Designing a minibinder for the PH domain of human oxysterol-binding protein-related protein 6

Our target was the pleckstrin homology (PH) domain of human oxysterol-binding protein-related protein 6. The site lay mostly on strands and loops, where a patch rich in lysine and arginine adjoined a hydrophobic stretch of loop.

Here is the target: PDKHEGFMLKKRKWPLKGWHKRFFVLDNGMLKYSKAPLDIQKGKVHGSIDVGLSVMSIKKKARRIDLDTEEHIYHLKVKSQDWFDAWVSKLRHHRL

And here is the starting binder, 89 residues long: MSVEELIRLLEGILRAYQKEFREFKRALRKAGGKEERKELKAKAKKRVMKLVPIYEKIEKLADSIPELNEISMEIEDLIYETGAVIQSQ

The two are predicted to dock like this:
Amino acid sequence: PDKHEGFMLKKRKWPLKGWHKRFFVLDNGMLKYSKAPLDIQKGKVHGSIDVGLSVMSIKKKARRIDLDTEEHIYHLKVKSQDWFDAWVSKLRHHRL
Amino acid sequence: MSVEELIRLLEGILRAYQKEFREFKRALRKAGGKEERKELKAKAKKRVMKLVPIYEKIEKLADSIPELNEISMEIEDLIYETGAVIQSQ
């Protein structure tokens, strides 16, 4: 299994605005996130996304990844080109 | 004010808003038409918009005071739940 983890920016939902940093763990087709790595170690998961059941869109110029589920579209942003490329590669792998 | 006293204050605020949110949902189920639902949603929006600046301050403080992370998440959840109900049909 190709586990991958790291921080990404996640867009806030109405009525909040802007972006906030979340720690993401991708494992076995599931992308889970929290405010901090320690929270995930304790089992405190703020949210969970089934990558295989989502529709993924990539915006390379903006280094953005959209994961569209039935309930919500998750807008993710990665500041580093290297980290962005790694996330896209891993997410594509876990969608197969 | 100590961090523990702040958390207790925020928990009180959270409980009050959670009660109002439950009452809002109950009233929506009983509403007889579009106009009554619109009025209920307008009131809920005004209420949640008062909570937003409180949440923003707490989230910023949580960057350096990790003990605030849990209450911050609970307030955030309520804000999003209320927003989702307001935007629903």
């Amino acid at each position: 299994p190709d586990k991958h983890e790291g921080f990404m920016l996640k867009k806030r939902k109405w009525p909040l605005k802007g972006w906030h940093k979340r720690f993401f763990v991708l494992d076995n087709g599931m992308l889970k996130y929290s405010k901090a790595p320690l929270d995930i170690q304790k089992g405190k998961v703020h949210g969970s996304i089934d990558v295989g059941l989502s529709v993924m869109s990539i915006k390379k110029k903006a280094r953005r990844i959209d994961l569209d589920t039935e309930e919500h579209i998750y807008h993710l942003k990665v500041k580093s080109q290297d980290w962005f490329d790694a996330w896209v590669s891993k997410l594509r792998h876990h969608r197969l | 004010m100590s961090v523990e006293e702040l958390i207790r204050l925020l928990e009180g605020i959270l409980r009050a808003y959670q009660k109002e949110f439950r009452e809002f949902k109950r009233a929506l189920r009983k509403a007889g038409g579009k106009e009554e639902r619109k009025e209920l949603k307008a009131k809920a929006k005004k209420r949640v918009m008062k909570l937003v600046p409180i949440y923003e301050k707490i989230e910023k403080l949580a960057d350096s005071i990790p003990e605030l992370n849990e209450i911050s998440m609970e307030i955030e959840d309520l804000i999003y739940e209320t927003g989702a109900v307001i935007q629903s049909q």

The binder's second and third helices faced the site. Each mutant was built on the best design so far and compared with it, and every swap was in the binder. All the structures and binding verdicts came from computation rather than experiment.

1. We begin with p.Ile86Val + p.Gln87Trp, in helix 3, where both original residues rested against target Trp14. This mutant ranked far below the start for predicted binding. It could not be placed reliably on the target, so there were no contacts to explain why.

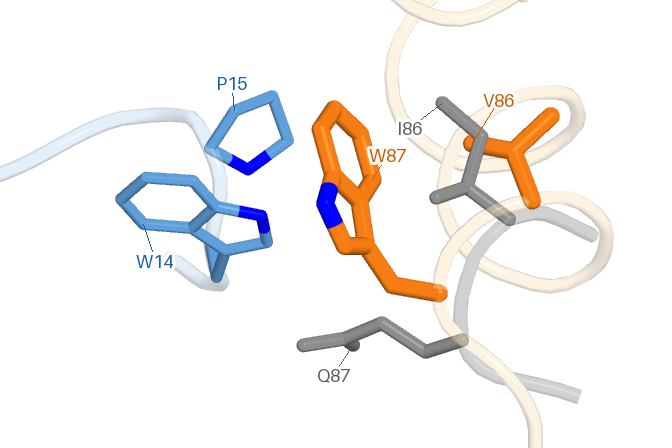
The swaps p.Ile86Val + p.Gln87Trp near target Trp14 and Pro15, with old side chains gray, new ones orange and target residues blue. Only one of the repeated predictions is pictured each time, with dashes for its possible hydrogen bonds; the discussion ignores those that don't recur across predictions.

2. In p.Asn69Gln + p.Tyr80Phe, the asparagine had grazed target Lys35, while the tyrosine had lain against target Lys13 and Leu16 and hydrogen-bonded to the Lys13 backbone. Predicted affinity showed a steep decline. No trustworthy arrangement emerged. Phenylalanine lacks tyrosine's hydroxyl, but either swap could have been responsible.

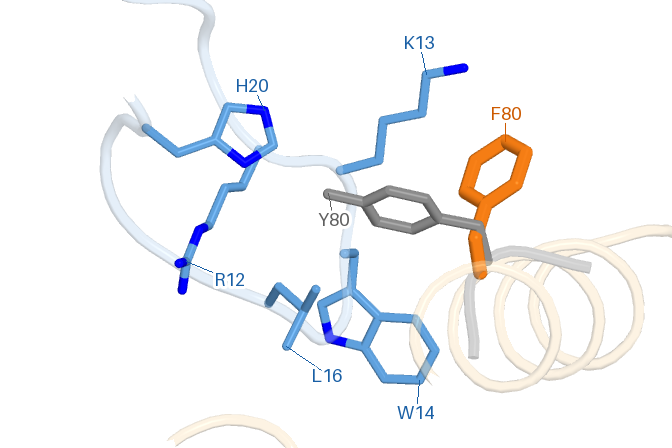
The swap p.Tyr80Phe beside target Lys13 and Leu16.

3. With p.Met73Asp + p.Gln87Trp, the outgoing residues had touched target His46 and Trp14, respectively. The prediction: a much worse binder. Asp73 formed salt bridges with target Lys35 and Lys44, and Trp87 stayed on target Trp14. However, binder Glu56 lost its bridge to target Arg12 and binder Tyr80 its hydrogen bond, perhaps outweighing the new charge pairs.

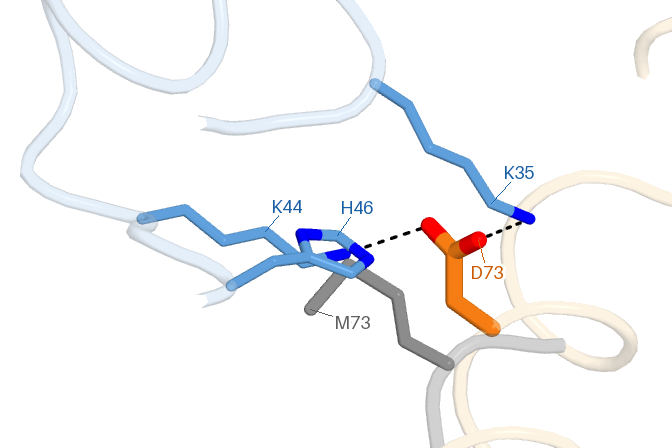
The swap p.Met73Asp among target Lys35, Lys44 and His46.

4. Now take p.Met73Tyr + p.Tyr80Asn, replacing the methionine on target His46 and the tyrosine on target Lys13 and Leu16. The computed verdict was neutral, so the starting design stayed. Tyr73 contacted target Lys35 and His46 and hydrogen-bonded to target Asp39 and the Lys35 backbone, while Asn80 kept only the packing against target Lys13. Gains and losses may have cancelled.

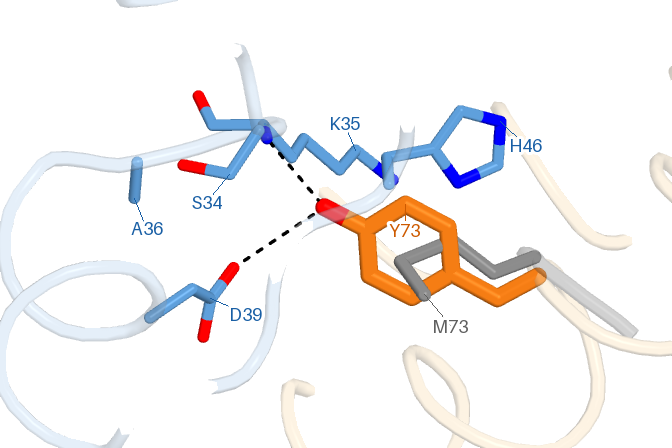
The swap p.Met73Tyr with target Lys35, Asp39 and His46.

5. The binder was next altered by p.Asn69Gln + p.Tyr80Asp, where the asparagine had brushed target Lys35 and the tyrosine had held target Lys13 and Leu16. Its modelled grip loosened. Gln69 found no lasting partner, and Asp80 only skimmed target Leu16 and His46. A short, charged side chain probably suited the leucine poorly, though contacts also shifted elsewhere.

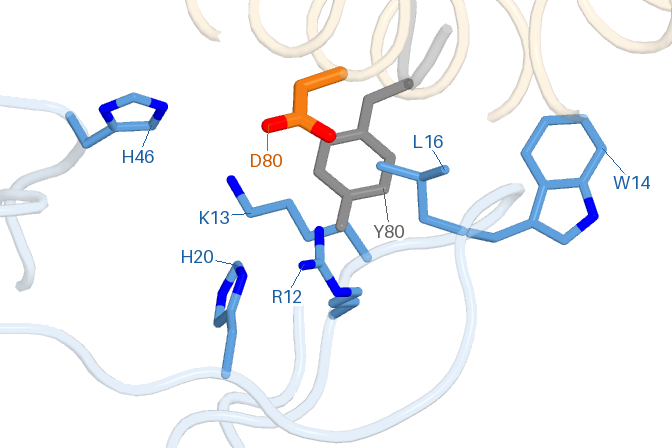
The swap p.Tyr80Asp near target Lys13, Leu16 and His46.

6. In helix 2, p.Lys45Arg + p.Glu59Lys changed a lysine lying on target Trp14 and a glutamate paired with target Arg12. Against the start, this mutant ranked lower for predicted binding. Arg45 preserved the tryptophan contact, but Lys59 brought positive charge close to target Arg12 and Lys35, making repulsion a likely cause.

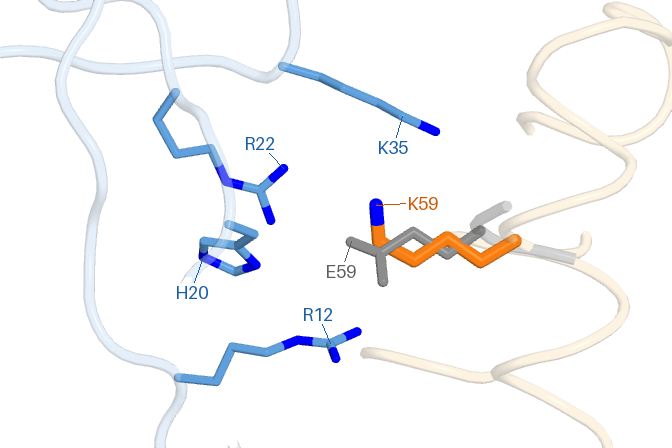
The swap p.Glu59Lys near target Arg12, Arg22 and Lys35.

7. The pair p.Val48Leu + p.Ala62Ser changed helix 2 residues that had no consistent contact with the target. Predicted affinity improved, and both swaps were carried forward. The longer Leu48 reached target Trp14 and Pro15, and Ser62 hydrogen-bonded to target Lys35. Binder Met49 also settled on that tryptophan, and binder Glu59 paired with that lysine. Either region could have supplied the gain.

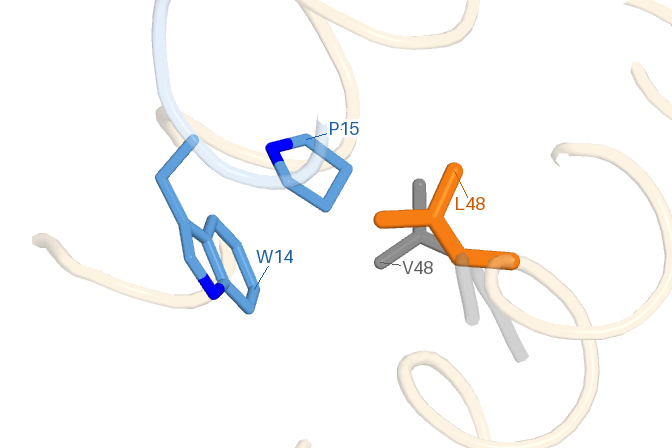
The swap p.Val48Leu beside target Trp14 and Pro15.

8. In p.Val52Gln + p.Gly83Leu, the valine had nestled against target Pro15 and Leu16, and the glycine had just reached target Trp14. The result: a far worse predicted binder, with no dependable placement. A polar group on a hydrophobic patch, or bulk in place of glycine, might have been the trouble.

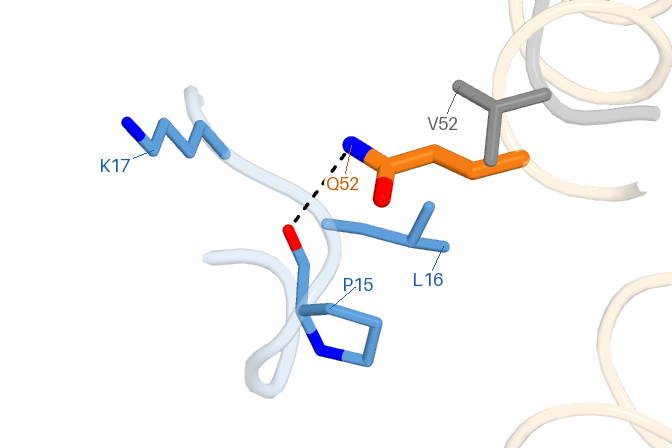
The swap p.Val52Gln near target Pro15 and Leu16.

9. Consider p.Asp77Glu + p.Ile79Leu, in helix 3. The aspartate had hydrogen-bonded to target His46, and the isoleucine had covered target Pro15 and Leu16. The computed verdict was neutral, and neither swap was kept. Glu77 only brushed the histidine, while Leu79 retained the hydrophobic contacts, suggesting some tolerance for similar side chains.

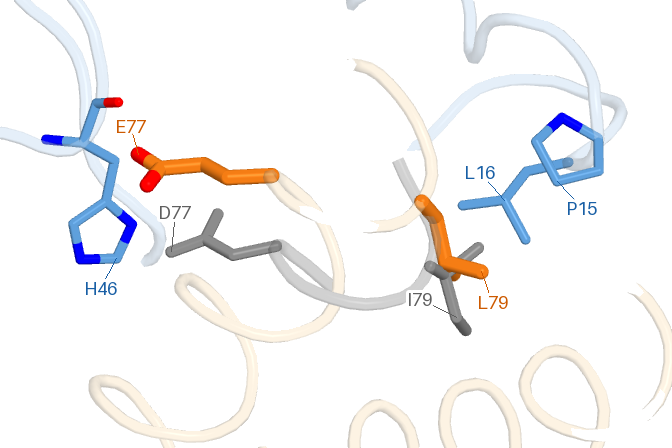
The swaps p.Asp77Glu + p.Ile79Leu with target Pro15, Leu16 and His46.

10. Then p.Ser62Glu + p.Asn69Asp altered residues that both met target Lys35, by a hydrogen bond and by packing, respectively. The predicted hold weakened. Glu62 bridged to that lysine, but binder Glu56 and Glu59 lost salt bridges, and Asp69 sat near target Asp39. Even on this positive surface, an added acid may have met local repulsion.

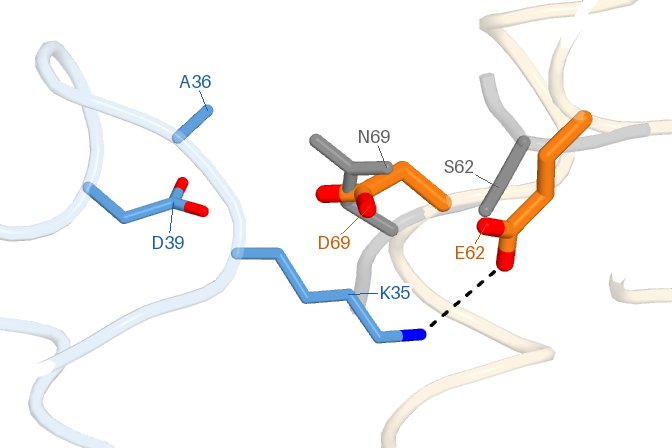
The swaps p.Ser62Glu + p.Asn69Asp near target Lys35 and Asp39.

11. The pair p.Met73Tyr + p.Tyr80Asn returned, now alongside binder Leu48 and Ser62. Again the methionine had touched target His46, and the tyrosine target Lys13 and Leu16. This mutant ranked above the best design so far for predicted binding and replaced it. Tyr73 lay across target Ser34, Lys35 and His46, hydrogen-bonding to Asp39 and the Lys35 backbone, while Asn80 rested on target Lys13. These contacts resembled those in mutant 4 and did not clearly explain the difference; the surrounding sequence apparently mattered.

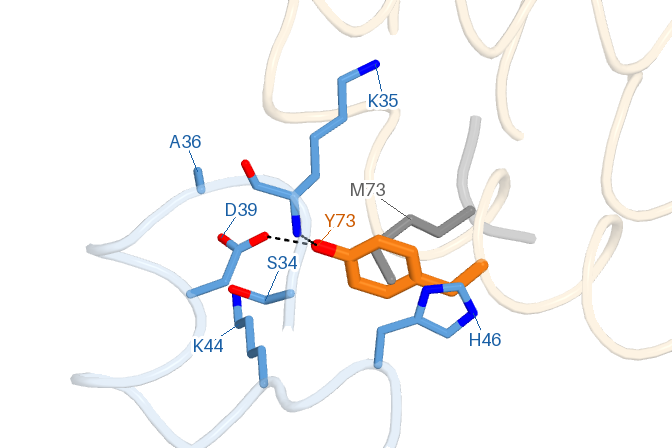
The swap p.Met73Tyr with target Ser34, Lys35, Asp39 and His46.

12. In p.Leu48Val + p.Glu59Tyr, the leucine had touched target Pro15, and the glutamate had held target Lys35 by a salt bridge and a backbone hydrogen bond. Predicted affinity hardly moved, and the mutant was set aside. Val48 scarcely reached the proline. Tyr59 kept the backbone bond and leaned on target His20 and Lys35, so packing may have compensated for charge.

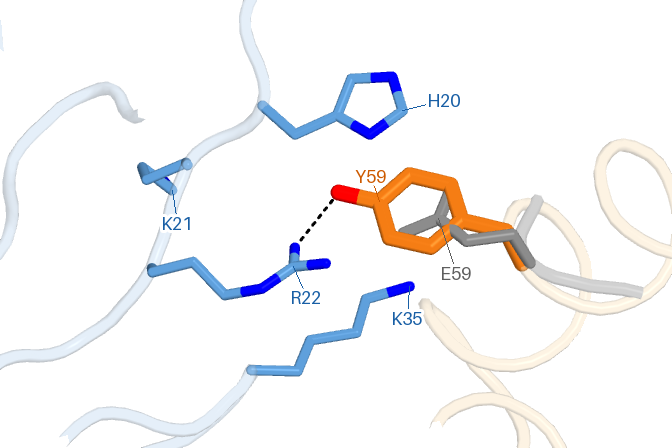
The swap p.Glu59Tyr beside target His20 and Lys35.

13. With p.Glu70Leu + p.Ile79Val, the glutamate had only grazed target Lys44, and the isoleucine had sat on target Pro15 and Leu16. The prediction: a better binder, so both swaps stayed. Leu70 made no persistent target contact, and Val79 kept the same partners. The contacts left this gain unexplained.

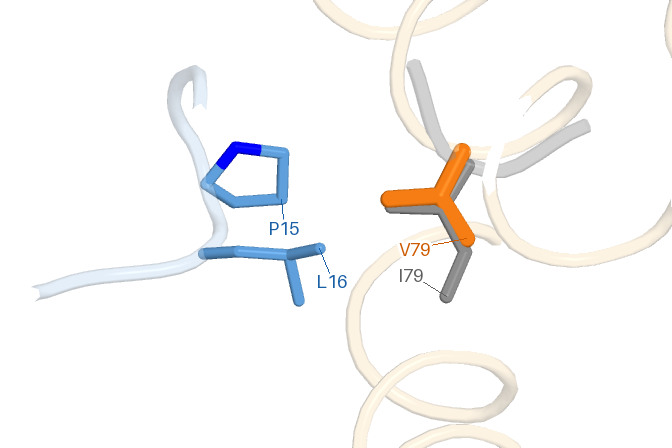
The swap p.Ile79Val beside target Pro15 and Leu16.

14. Look next at p.Asp63Tyr + p.Asp77Leu, where the first aspartate had formed a salt bridge with target Lys35 and the second a hydrogen bond with target His46. The computed verdict was strongly unfavorable. Tyr63 bonded to the backbone of target Lys21, Leu77 had no stable partner, and binder Glu59 switched from target Lys35 to Arg12. Disruption of this polar network was a plausible cause.

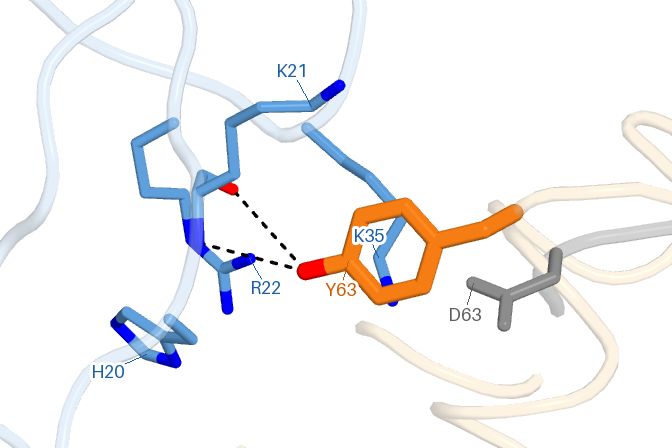
The swap p.Asp63Tyr near target Lys21 and Lys35.

15. The swaps p.Tyr73Thr + p.Gln87Leu replaced the tyrosine spanning target Ser34, Lys35, Asp39 and His46, and the glutamine on target Trp14. The modelled grip loosened sharply. Leu87 still met the tryptophan, but Thr73 retained only the histidine, and binder Asp63 lost its bridge to target Lys35. Threonine was probably too short to stand in for tyrosine.

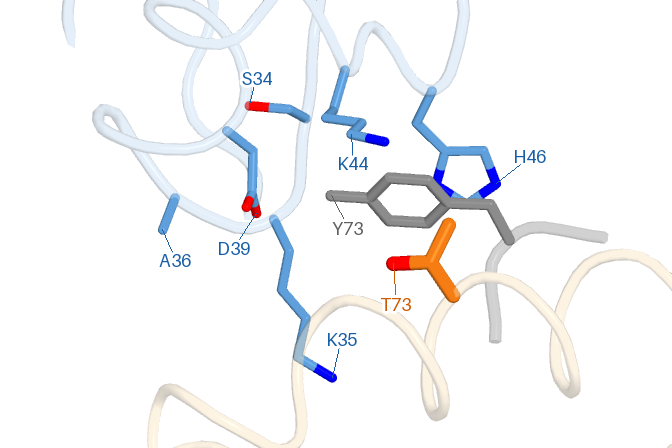
The swap p.Tyr73Thr with target Ser34, Lys35, Asp39 and His46.

16. In p.Leu48Phe + p.Tyr55Val, the old residues had rested on target Pro15 and Leu16, respectively. This mutant ranked below the best design so far for predicted binding. Val55 still touched the leucine, but Phe48 made no regular contact, and binder Met49 and Val79 lost target Trp14 and Leu16, respectively. The fit around the hydrophobic loop seemed to have suffered.

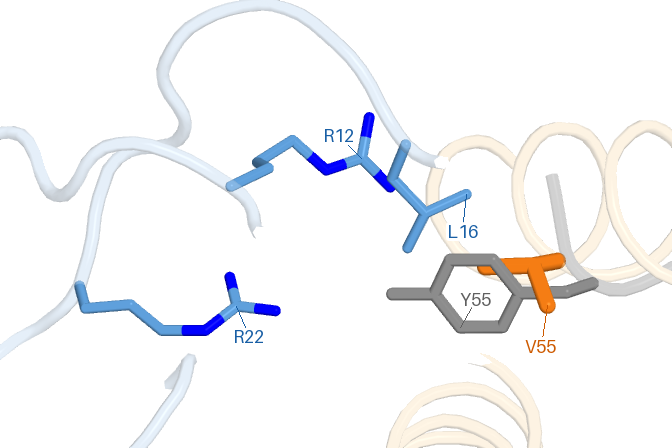
The swap p.Tyr55Val near target Arg12, Leu16 and Arg22.

17. The pair p.Glu56Leu + p.Glu76Gln changed glutamates bridged to target Arg12 and Arg22, respectively, the latter also touching target His46. Predicted affinity fell steeply. Leu56 made only glancing contacts, Gln76 hydrogen-bonded to target Arg22 and His46, and binder Glu59 left its bridges for target Arg12. Neutral side chains apparently could not replace the charge pairing, although neither swap was tested alone.

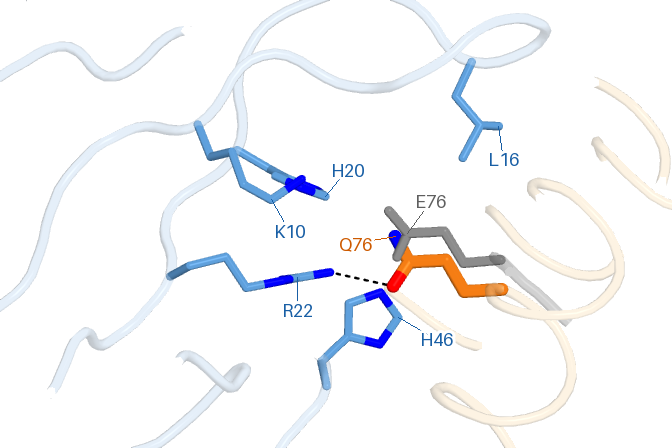
The swap p.Glu76Gln beside target Arg22 and His46.

18. In p.Glu59Asp + p.Tyr73Phe, the glutamate had bridged target Arg22 and Lys35, and the tyrosine had hydrogen-bonded to target Asp39 and the Lys35 backbone. The prediction: a much worse binder. Phe73 kept the ring's packing without those hydrogen bonds, while the shorter Asp59 traded target Arg22 for Arg12. The missing hydroxyl, the shorter reach, or both may have mattered.

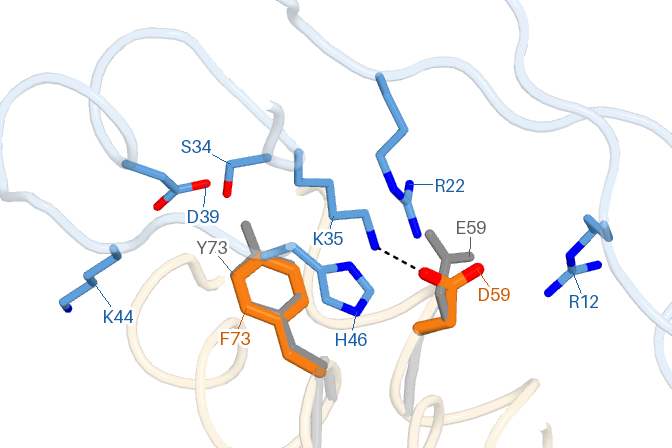
The swaps p.Glu59Asp + p.Tyr73Phe with target Arg12, Arg22, Lys35 and Asp39.

The best design overall was mutant 13, carrying p.Val48Leu + p.Ala62Ser + p.Glu70Leu + p.Met73Tyr + p.Ile79Val + p.Tyr80Asn. Its predicted binding was far better than the start's, and its interface was modelled with confidence.

Here is its sequence: MSVEELIRLLEGILRAYQKEFREFKRALRKAGGKEERKELKAKAKKRLMKLVPIYEKIEKLSDSIPELNLISYEIEDLVNETGAVIQSQ

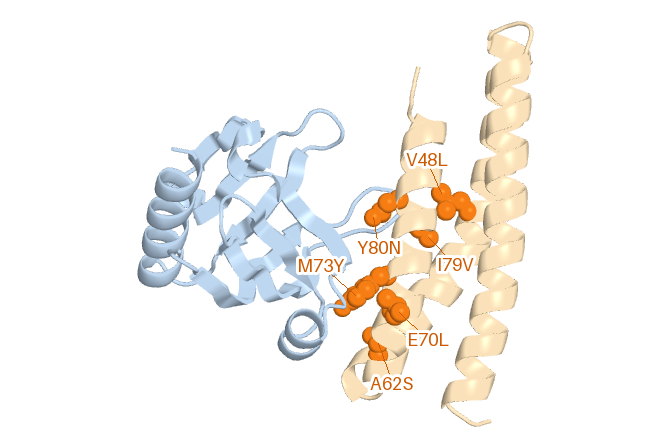
The whole final complex, with the target pale blue, the binder pale orange and side chains that differ from the start as orange spheres.

So what did this target want? At its Trp14, Pro15 and Leu16 loop, the predictions favored a largely hydrophobic cover from binder Leu48, Met49, Val52, Tyr55, Val79 and Ile86, flanked by Lys45 and Gln87. Opposite target Arg12, Arg22 and Lys35, they favored well-placed acids: binder Glu56, Glu59, Asp63 and Glu76, though tyrosine was tolerated at 59. Binder Ser62, Asn69 and Asp77 added hydrogen bonds. At binder position 73, they favored tyrosine, with a ring for packing and a hydroxyl within reach of target Asp39, accompanied by asparagine at 80.

Because swaps came in pairs, the cautions remain inferences. The predictions favored avoiding like charges at binder positions 59 and 69, keeping the interface acids at 56, 63, 76 and 77, and neither shortening Tyr73 nor removing its hydroxyl. Around the hydrophobic loop, they went against designs with a polar residue at binder position 52, phenylalanine at 48, bulk at 83 or a replacement for Gln87.